# Shaping a minibinder against a sterol carrier family protein

The target was a sterol carrier family protein from Rhodobacterales: MTDPFLDMATAELLTRLKDVEFEKSVSMRVSDVGNIFILGHDAQVSDARADAAVIASQETFTKILHGELHPMKAVMFGKLKIVGDAKTAMKFGSLFG

The starting design was a 63-residue minibinder: ELELVEEIIEFQKNSKSPIVQKTVRKLTRIADAFKKGKISGAQLYEQSFESLFDLQKALRAAQ

In silico complex, binder last:
Amino acid sequence: MTDPFLDMATAELLTRLKDVEFEKSVSMRVSDVGNIFILGHDAQVSDARADAAVIASQETFTKILHGELHPMKAVMFGKLKIVGDAKTAMKFGSLFG
Amino acid sequence: ELELVEEIIEFQKNSKSPIVQKTVRKLTRIADAFKKGKISGAQLYEQSFESLFDLQKALRAAQ
Repeated sequence: MTDPFLDMATAELLTRLKDVEFEKSVSMRVSDVGNIFILGHDAQVSDARADAAVIASQETFTKILHGELHPMKAVMFGKLKIVGDAKTAMKFGSLFG
Repeated sequence: ELELVEEIIEFQKNSKSPIVQKTVRKLTRIADAFKKGKISGAQLYEQSFESLFDLQKALRAAQ
């Protein structure tokens, strides 16, 4: 059984990944909830290590997914932390901009 | 994307943090370069994002 938020976020990511391919992996880390692993055109609930990690609360990712908060603003305000490969993280952020 | 970068600059222009102020100056130069046609919209996004990533790294290193 997975968290309903992770299931919804995975579905949203898969829609956005239809036309965007990731050559390096991303771990979308939802604090106190769980993690989504992204590679290629695919996203799945997984704790697998990735080339880049983007870390935020469920509230922050909800606002990003709904278009209420731009990822660049989230980074600036300290709501979204980025670790690892910068270009891959930037590409992940562009899915929402 | 220029509007987004300018909003970030405006929000942080009065920050007392030297690290944040350095980032604000970098973003201002990037936005000005875009306005003058020296860089593309894709470059505006890329360079602005890199500046914010560097800010996060600098803040972590200060701990």

The site on the target comprised two helical stretches, one bearing M72, K73, V75 and M76 and the other A86, K87, A89 and M90, together with a strand running from K81 to V83. Binder helix 1 lay against the first stretch, while helix 3 reached both stretches and the strand. Below, residues numbered 70 or higher belong to the target and all others to the binder.

All structures and outcomes were computed, so each change in binding is a prediction rather than a measurement. Every variant was compared with the parent sequence, meaning the best design up to that point.

## 1. L4F and S48Q

In binder helix 1, L4 rested against the target's H70, M72 and K73, while S48 in helix 3 only grazed M72. Enlarging both gave a variant that was inferior by the score, and the starting design was retained. The variant could not be placed reliably on the target. Crowding near M72 was possible, but the effects of the two edits could not be separated.

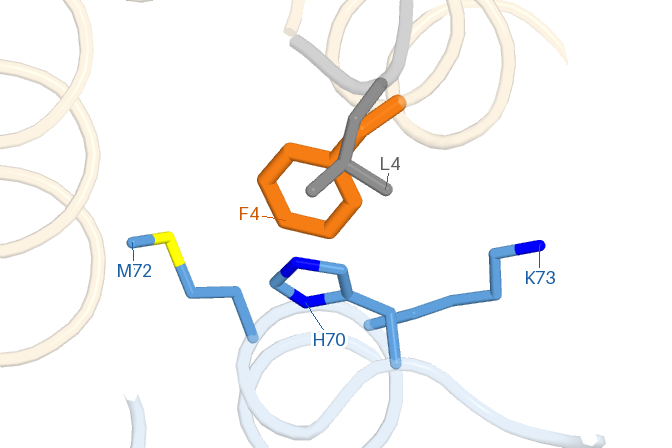
The L4F edit, with the old side chain in gray, the new one in orange, and target residues H70, M72 and K73 in blue. Here and below, any dashes link polar atoms that lie close in one sampled model; the text counts only contacts that most of the models share.

## 2. I8D and L55E

Acidic residues replaced I8 in helix 1, which touched the target's M72, K73 and M76, and L55 in helix 3, which touched M76. By the score, the pair was inferior and was dropped. No dependable binding arrangement emerged. Burying charge against methionines is costly, which may explain the result, although neither edit was tested alone.

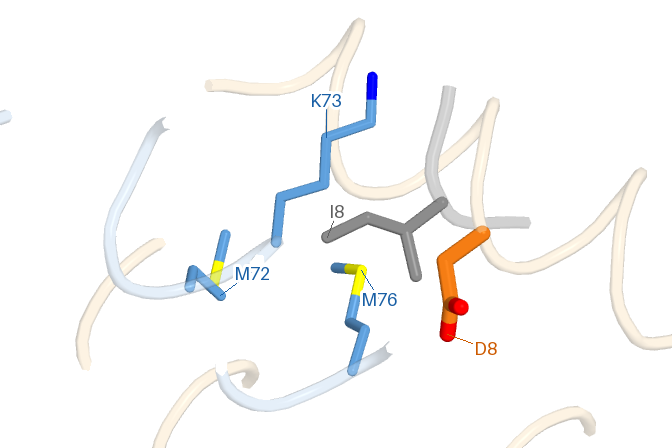
The I8D edit beside target residues M72, K73 and M76.

## 3. F53V

The ring of F53 in helix 3 lay against the target's I82 and A86. Valine proved superior by the score and entered the parent sequence. It kept both partners, while binder residues Y45, S48 and F49 gained contacts with H70, M72 and P71, respectively. Some packing was lost, including F49 against I82 and L55 against M76. The smaller side chain probably let helix 3 settle differently on the site.

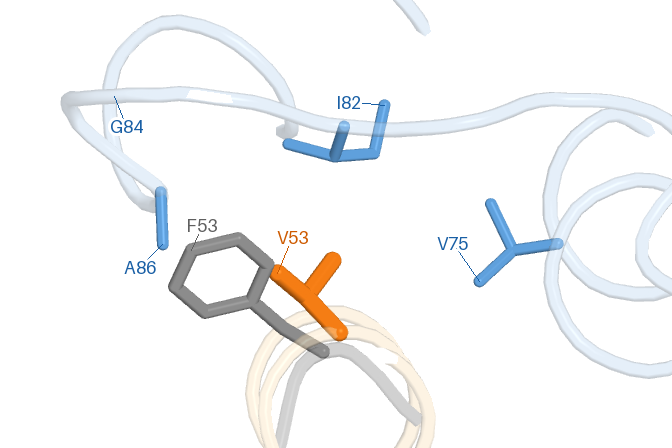
The F53V edit among target residues V75, I82, G84 and A86.

## 4. E50L

E50 in helix 3 leaned on the target's K87 without forming a salt bridge. The leucine variant was superior by the score and was carried forward. L50 touched A86 as well as K87. Lysine has a long hydrocarbon stem beneath its charge, and together with alanine this likely offered a surface suited to a nonpolar partner.

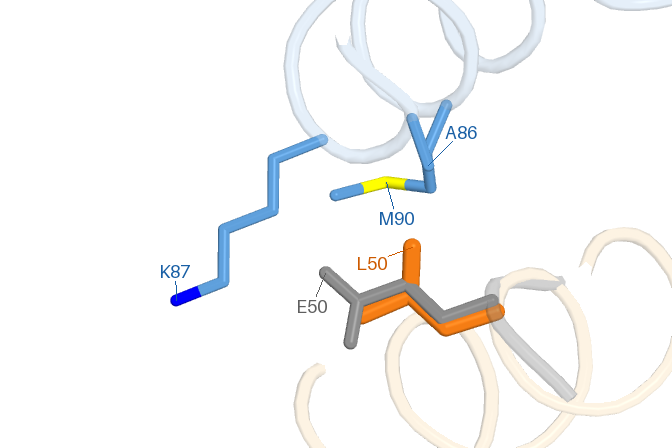
The E50L edit near target residues A86, K87 and M90.

## 5. Q56Y

From helix 3, Q56 made hydrogen bonds to the target backbone at V75, L80 and I82 and touched K81. Tyrosine was far inferior by the score, so glutamine stayed. Y56 lay against V75, M76 and G78 and bonded to the backbone of M76 instead. The new packing apparently could not repay the loss of the bonds made by the glutamine amide, which can both donate and accept.

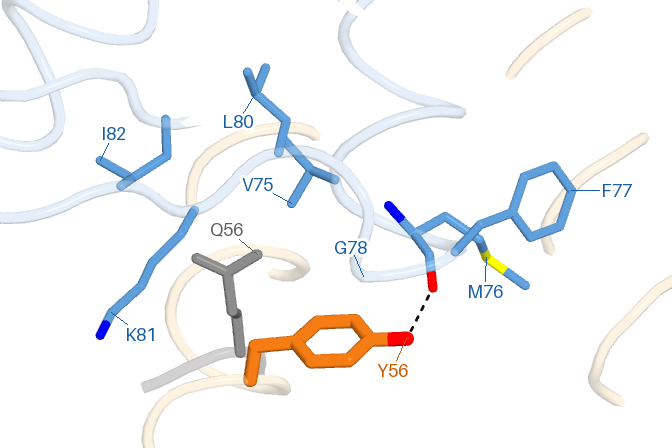
The Q56Y edit with target residues including V75, M76, G78, L80 and I82.

## 6. I8W and E46V

In the parent sequence, I8 contacted the target's M72 and M76, and E46 in helix 3 contacted M90. The variant came out about level by the score and was not adopted. W8 touched only M76, while V46 kept M90. Elsewhere, the binder's E1 reached H70 and M72, but E7 lost its salt bridge to K73. Gains and losses may have cancelled, so neither edit could be assumed neutral alone.

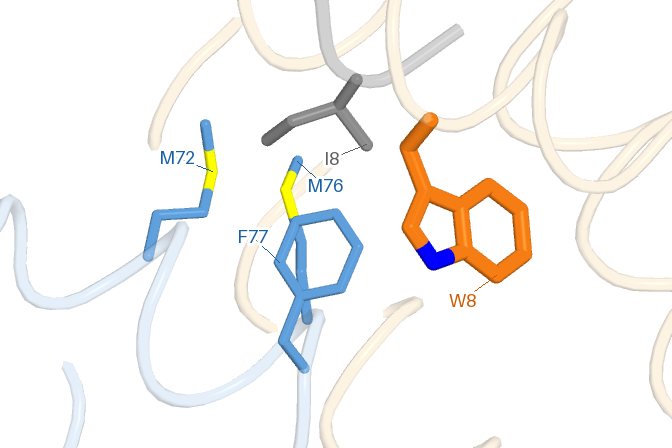
The I8W edit beside target residues M72, M76 and F77.

## 7. L52F and L55F

Two leucines of helix 3 became phenylalanines: L52, which touched the target's M72 and M76, and L55, which touched M76. The result was markedly inferior by the score and was discarded. F52 retained both methionines, but F55 had no lasting partner, and in helix 1, I8 lost M72 and F11 lost F77. The added bulk of one or both rings may have disturbed how the two helices sat together on the target.

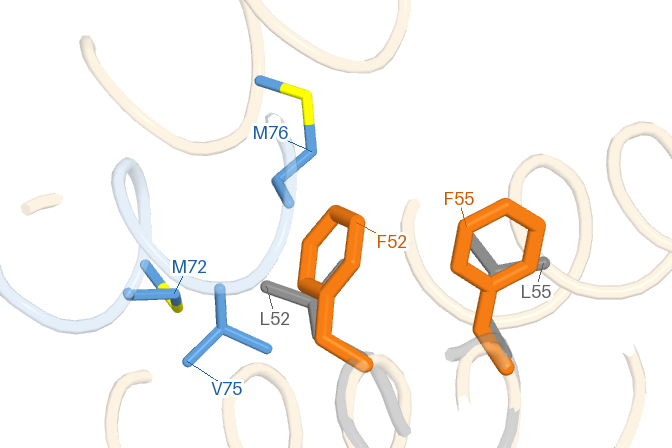
The L52F and L55F edits near target residues M72, V75 and M76.

## 8. F49T

F49 in helix 3 bridged both helical stretches of the target, touching P71, M72, V75, A89 and M90. With threonine there, the design was far inferior by the score, and F49 was kept. The modelled complex was too uncertain to assign new contacts. A short, polar side chain presumably left much of this hydrophobic hollow empty.

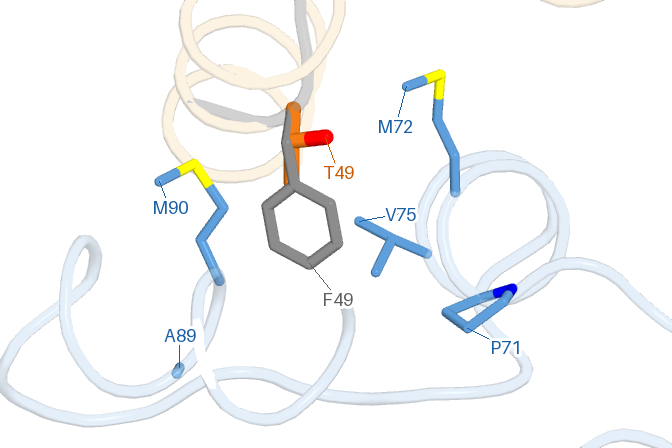
The F49T edit among target residues P71, M72, V75, A89 and M90.

## 9. Q56N

This edit shortened Q56, whose amide bonded to the target backbone at V75, L80 and I82, by one methylene group. By the score, asparagine was inferior, and the parent sequence stood. N56 held only the bond to V75 and no longer touched K81. Because the functional group was unchanged, insufficient reach was the likely cause.

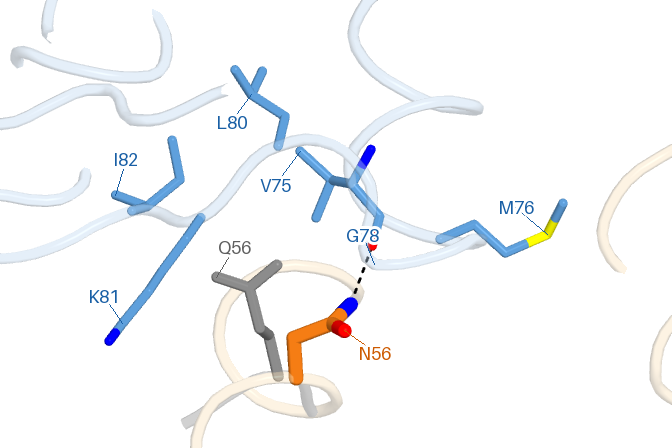
The Q56N edit with target residues including V75, L80, K81 and I82.

## 10. L55Q

L55 in helix 3 had the target's M76 as its only partner. Glutamine was far superior by the score and became part of the parent sequence. Q55 made no persistent contact with the target, although its neighbor Q56 gained packing against V75. These contacts did not explain so large a change. One possibility is that a neutral polar residue better suited a partly exposed position.

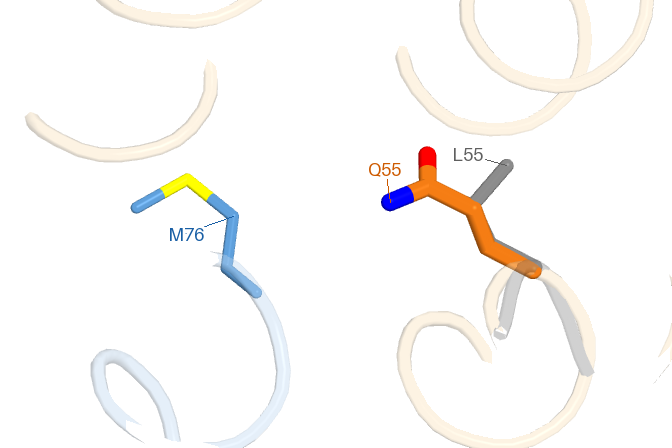
The L55Q edit beside target residue M76.

## 11. F11L and K57R

F11 in helix 1 covered the target's M76 and F77, and K57 in helix 3 made a hydrogen bond to the backbone of G84. Together the edits were superior by the score, and both were kept. L11 touched only M76, and R57 preserved the bond to G84. The binder's I8 gained K73 and F49 gained A89, while R60 lost a backbone bond to I82. A small adjustment in fit may have helped, but neither edit could be credited individually.

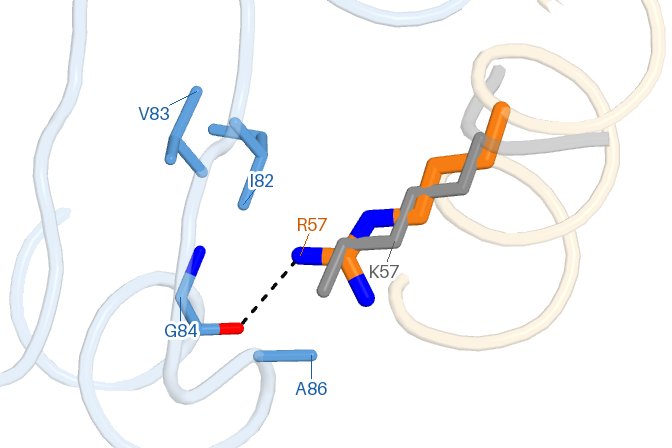
The K57R edit near target residues I82, V83, G84 and A86.

## 12. I8F

I8 now sat against the target's M72, K73 and M76. Phenylalanine was inferior by a wide margin in the score and was rejected. F8 kept only M76, the binder's L11 and Q12 both lost M76, and S48 lost M72. Like tryptophan earlier, the ring missed M72, suggesting that isoleucine's shape fitted better. Size alone was not the explanation, since the larger tryptophan had been tolerated alongside E46V in an earlier parent sequence.

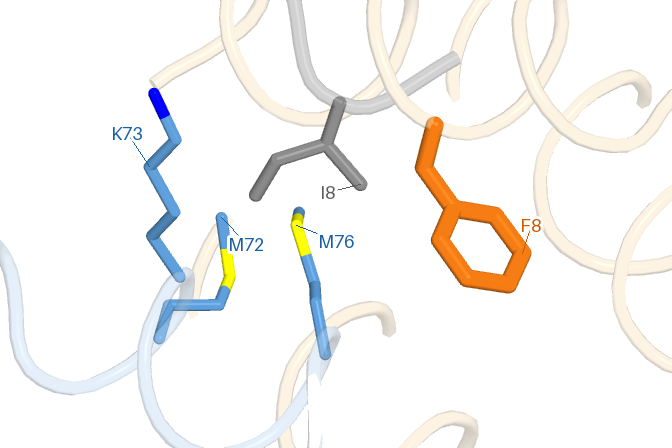
The I8F edit beside target residues M72, K73 and M76.

## 13. Q12V

Q12 in helix 1 lay alongside the target's M76. The score placed valine as inferior, so the edit was set aside. V12 still touched M76, and the binder's Q56 lost its packing against V75. The contacts offered little explanation, though valine's lower tendency to form helices may have contributed.

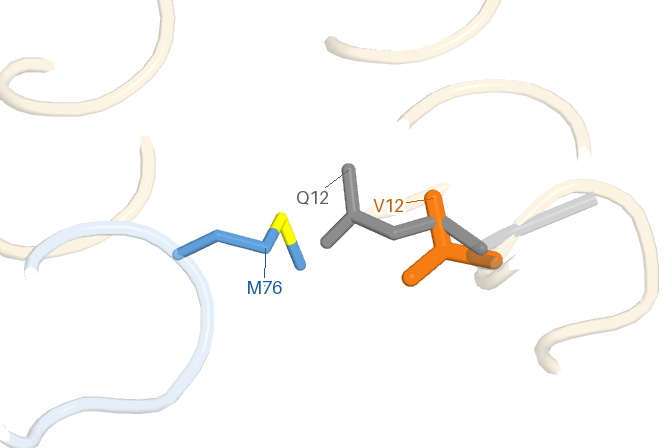
The Q12V edit next to target residue M76.

## 14. V53M

In this parent sequence, V53 touched only the target's I82. Lengthening it to methionine was inferior by the score, and valine remained. M53 reached A89 and M90 as well as I82, but the binder's Y45 lost packing against M90, F49 against A89, and L50 against K87. The longer side chain seemed to compete with its neighbors for space, consistent with the earlier preference for valine over phenylalanine.

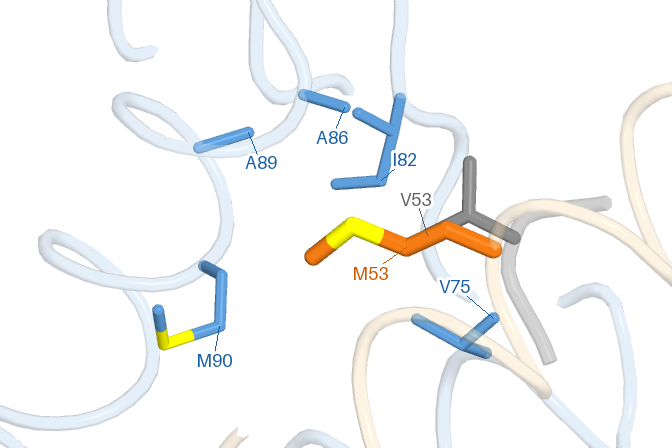
The V53M edit among target residues V75, I82, A86, A89 and M90.

## 15. E46Q and F49H

E46 formed a salt bridge with the target's K87 and touched M90, while F49 filled the hollow lined by P71, M72, V75, A89 and M90. This variant was greatly inferior by the score and went no further. Q46 kept M90 but lost the salt bridge, and H49 reached only M72 and M90. A smaller, more polar ring probably suited the hollow poorly, in keeping with F49T, though the lost charge could also have mattered.

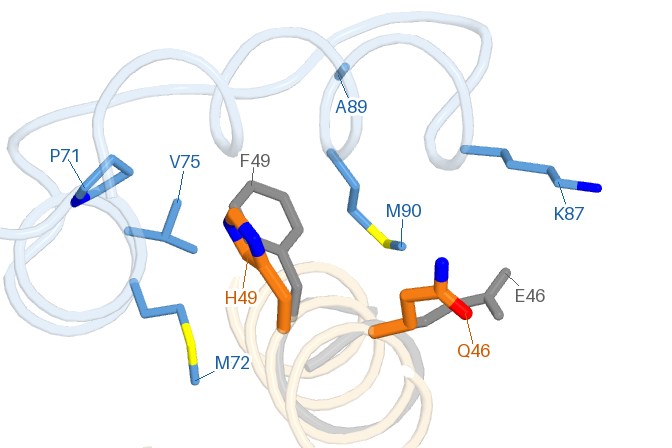
The F49H and E46Q edits with target residues P71, M72, V75, K87, A89 and M90.

## 16. E46F

Here E46, with its salt bridge to the target's K87 and its contact with M90, was changed alone. Phenylalanine was inferior by the score, leaving the parent sequence intact. F46 touched both residues but could not pair with the lysine's charge. Nearby, the binder's L50 traded A86 for M90, while Y45 lost packing against M90 and F49 against A89. The missing salt bridge and the rearranged packing were both plausible causes.

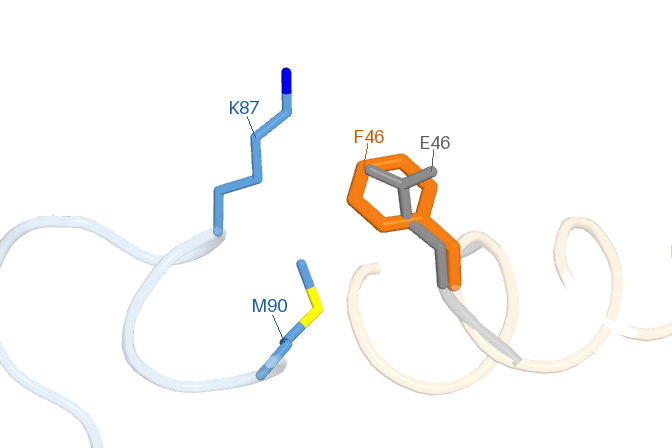
The E46F edit beside target residues K87 and M90.

## 17. L50E

This edit restored glutamate in place of L50, which rested on the target's A86 and K87. By the score the reversal was inferior, and leucine was retained. E50 found no stable partner despite the nearby lysine. The result agreed with variant 4 and suggested that this position was better placed for nonpolar packing than for charge pairing.

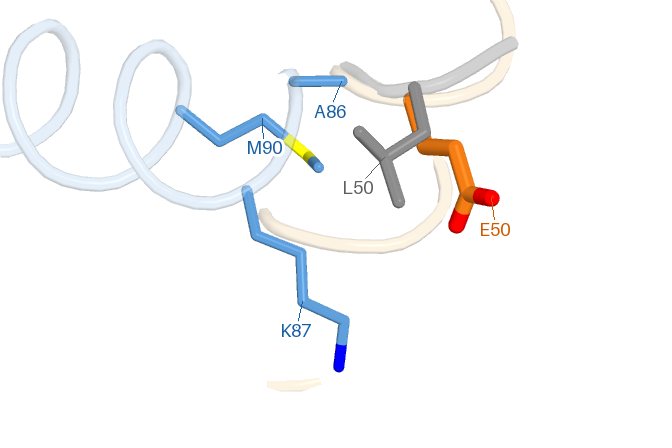
The L50E edit near target residues A86, K87 and M90.

## 18. L50G and Q55F

L50 contacted the target's A86 and K87, whereas Q55 only brushed M76. The double edit was far inferior by the score and was not kept. G50 made just a glancing contact with M90. F55 settled against M76, but the binder's L11 lost that residue, and Y45 lost packing against H70 and M90. Glycine removes a side chain and tends to loosen helices, while F55 replaced a favorable glutamine, so either edit could have been responsible.

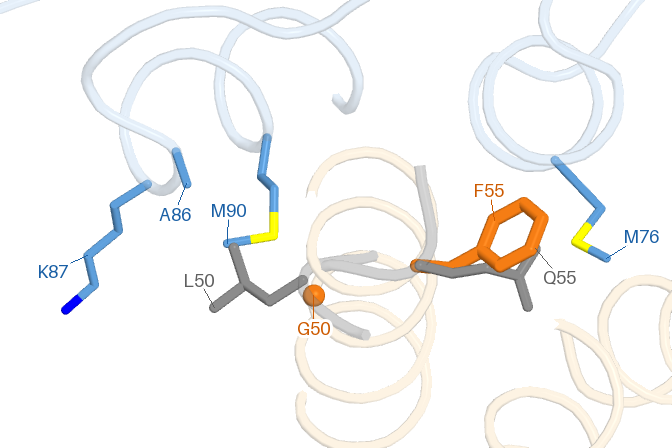
The L50G and Q55F edits with target residues M76, A86, K87 and M90.

## 19. L4W

Near the start of helix 1, L4 touched the target's H70, M72 and K73. Tryptophan turned out inferior by the score, so leucine stayed. W4 kept H70 and K73 but lost M72, which the binder's V5 now touched. The large ring may have fitted this spot less closely, a reading compatible with the earlier variant containing L4F.

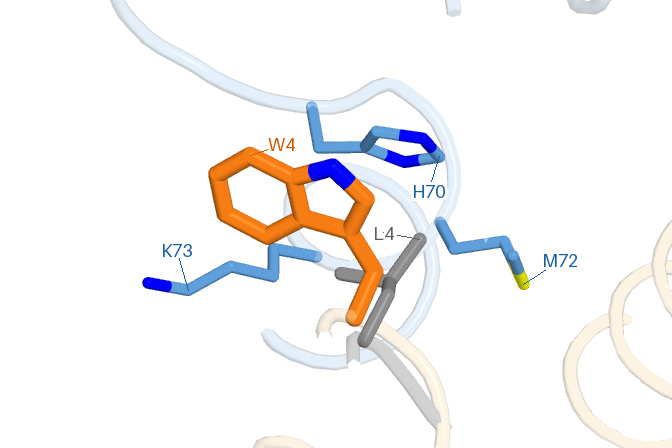
The L4W edit beside target residues H70, M72 and K73.

## The best design and what the target favored

The best design carried F11L, E50L, F53V, L55Q and K57R. It was far superior to the starting design by the score, and its interface was predicted with confidence.

Its sequence was: ELELVEEIIELQKNSKSPIVQKTVRKLTRIADAFKKGKISGAQLYEQSFLSLVDQQRALRAAQ

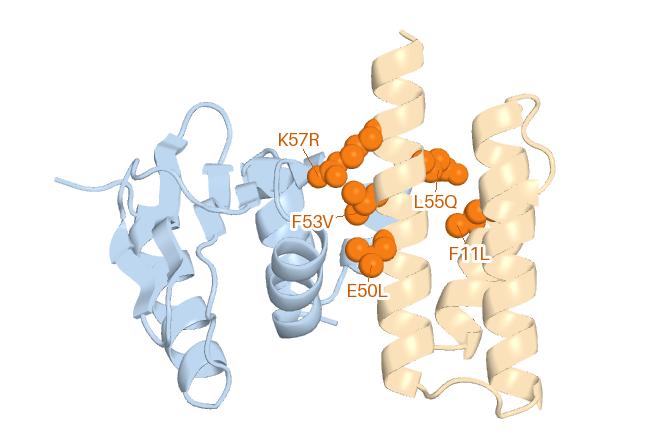
The whole final complex, with the target in pale blue, the binder in pale orange, and side chains that differ from the start as orange spheres.

The predictions favored a closely fitted hydrophobic center over the target's M72, M76 and M90. On binder helix 3, this meant phenylalanine at 49 spanning the two helical stretches, leucines at 50 and 52, and a compact valine at 53 against I82. Y45, which was never edited, added packing and a backbone hydrogen bond to S94. On helix 1, aliphatic L4, I8 and L11 joined Q12 in covering the surface from H70 to M76.

Around that center, the predictions favored polar side chains of suitable reach. The binder's Q56 was long enough to bond to the target backbone at V75, L80 and I82, and a basic residue at 57 reached the backbone of G84. E46 and E7 paired with K87 and K73, while position 55 did best as a glutamine that made little contact.

The edits to avoid, by these predictions, were a smaller polar residue at 49, a shorter or aromatic one at 56, glutamate at 50, valine at 12, and a larger side chain at 53. No variant that introduced an aromatic ring at 4, 8, 46, 52 or 55 improved predicted binding, although several carried a second edit. On this methionine-rich surface, the predictions favored side chains that fitted their own position and left their neighbors' contacts in place.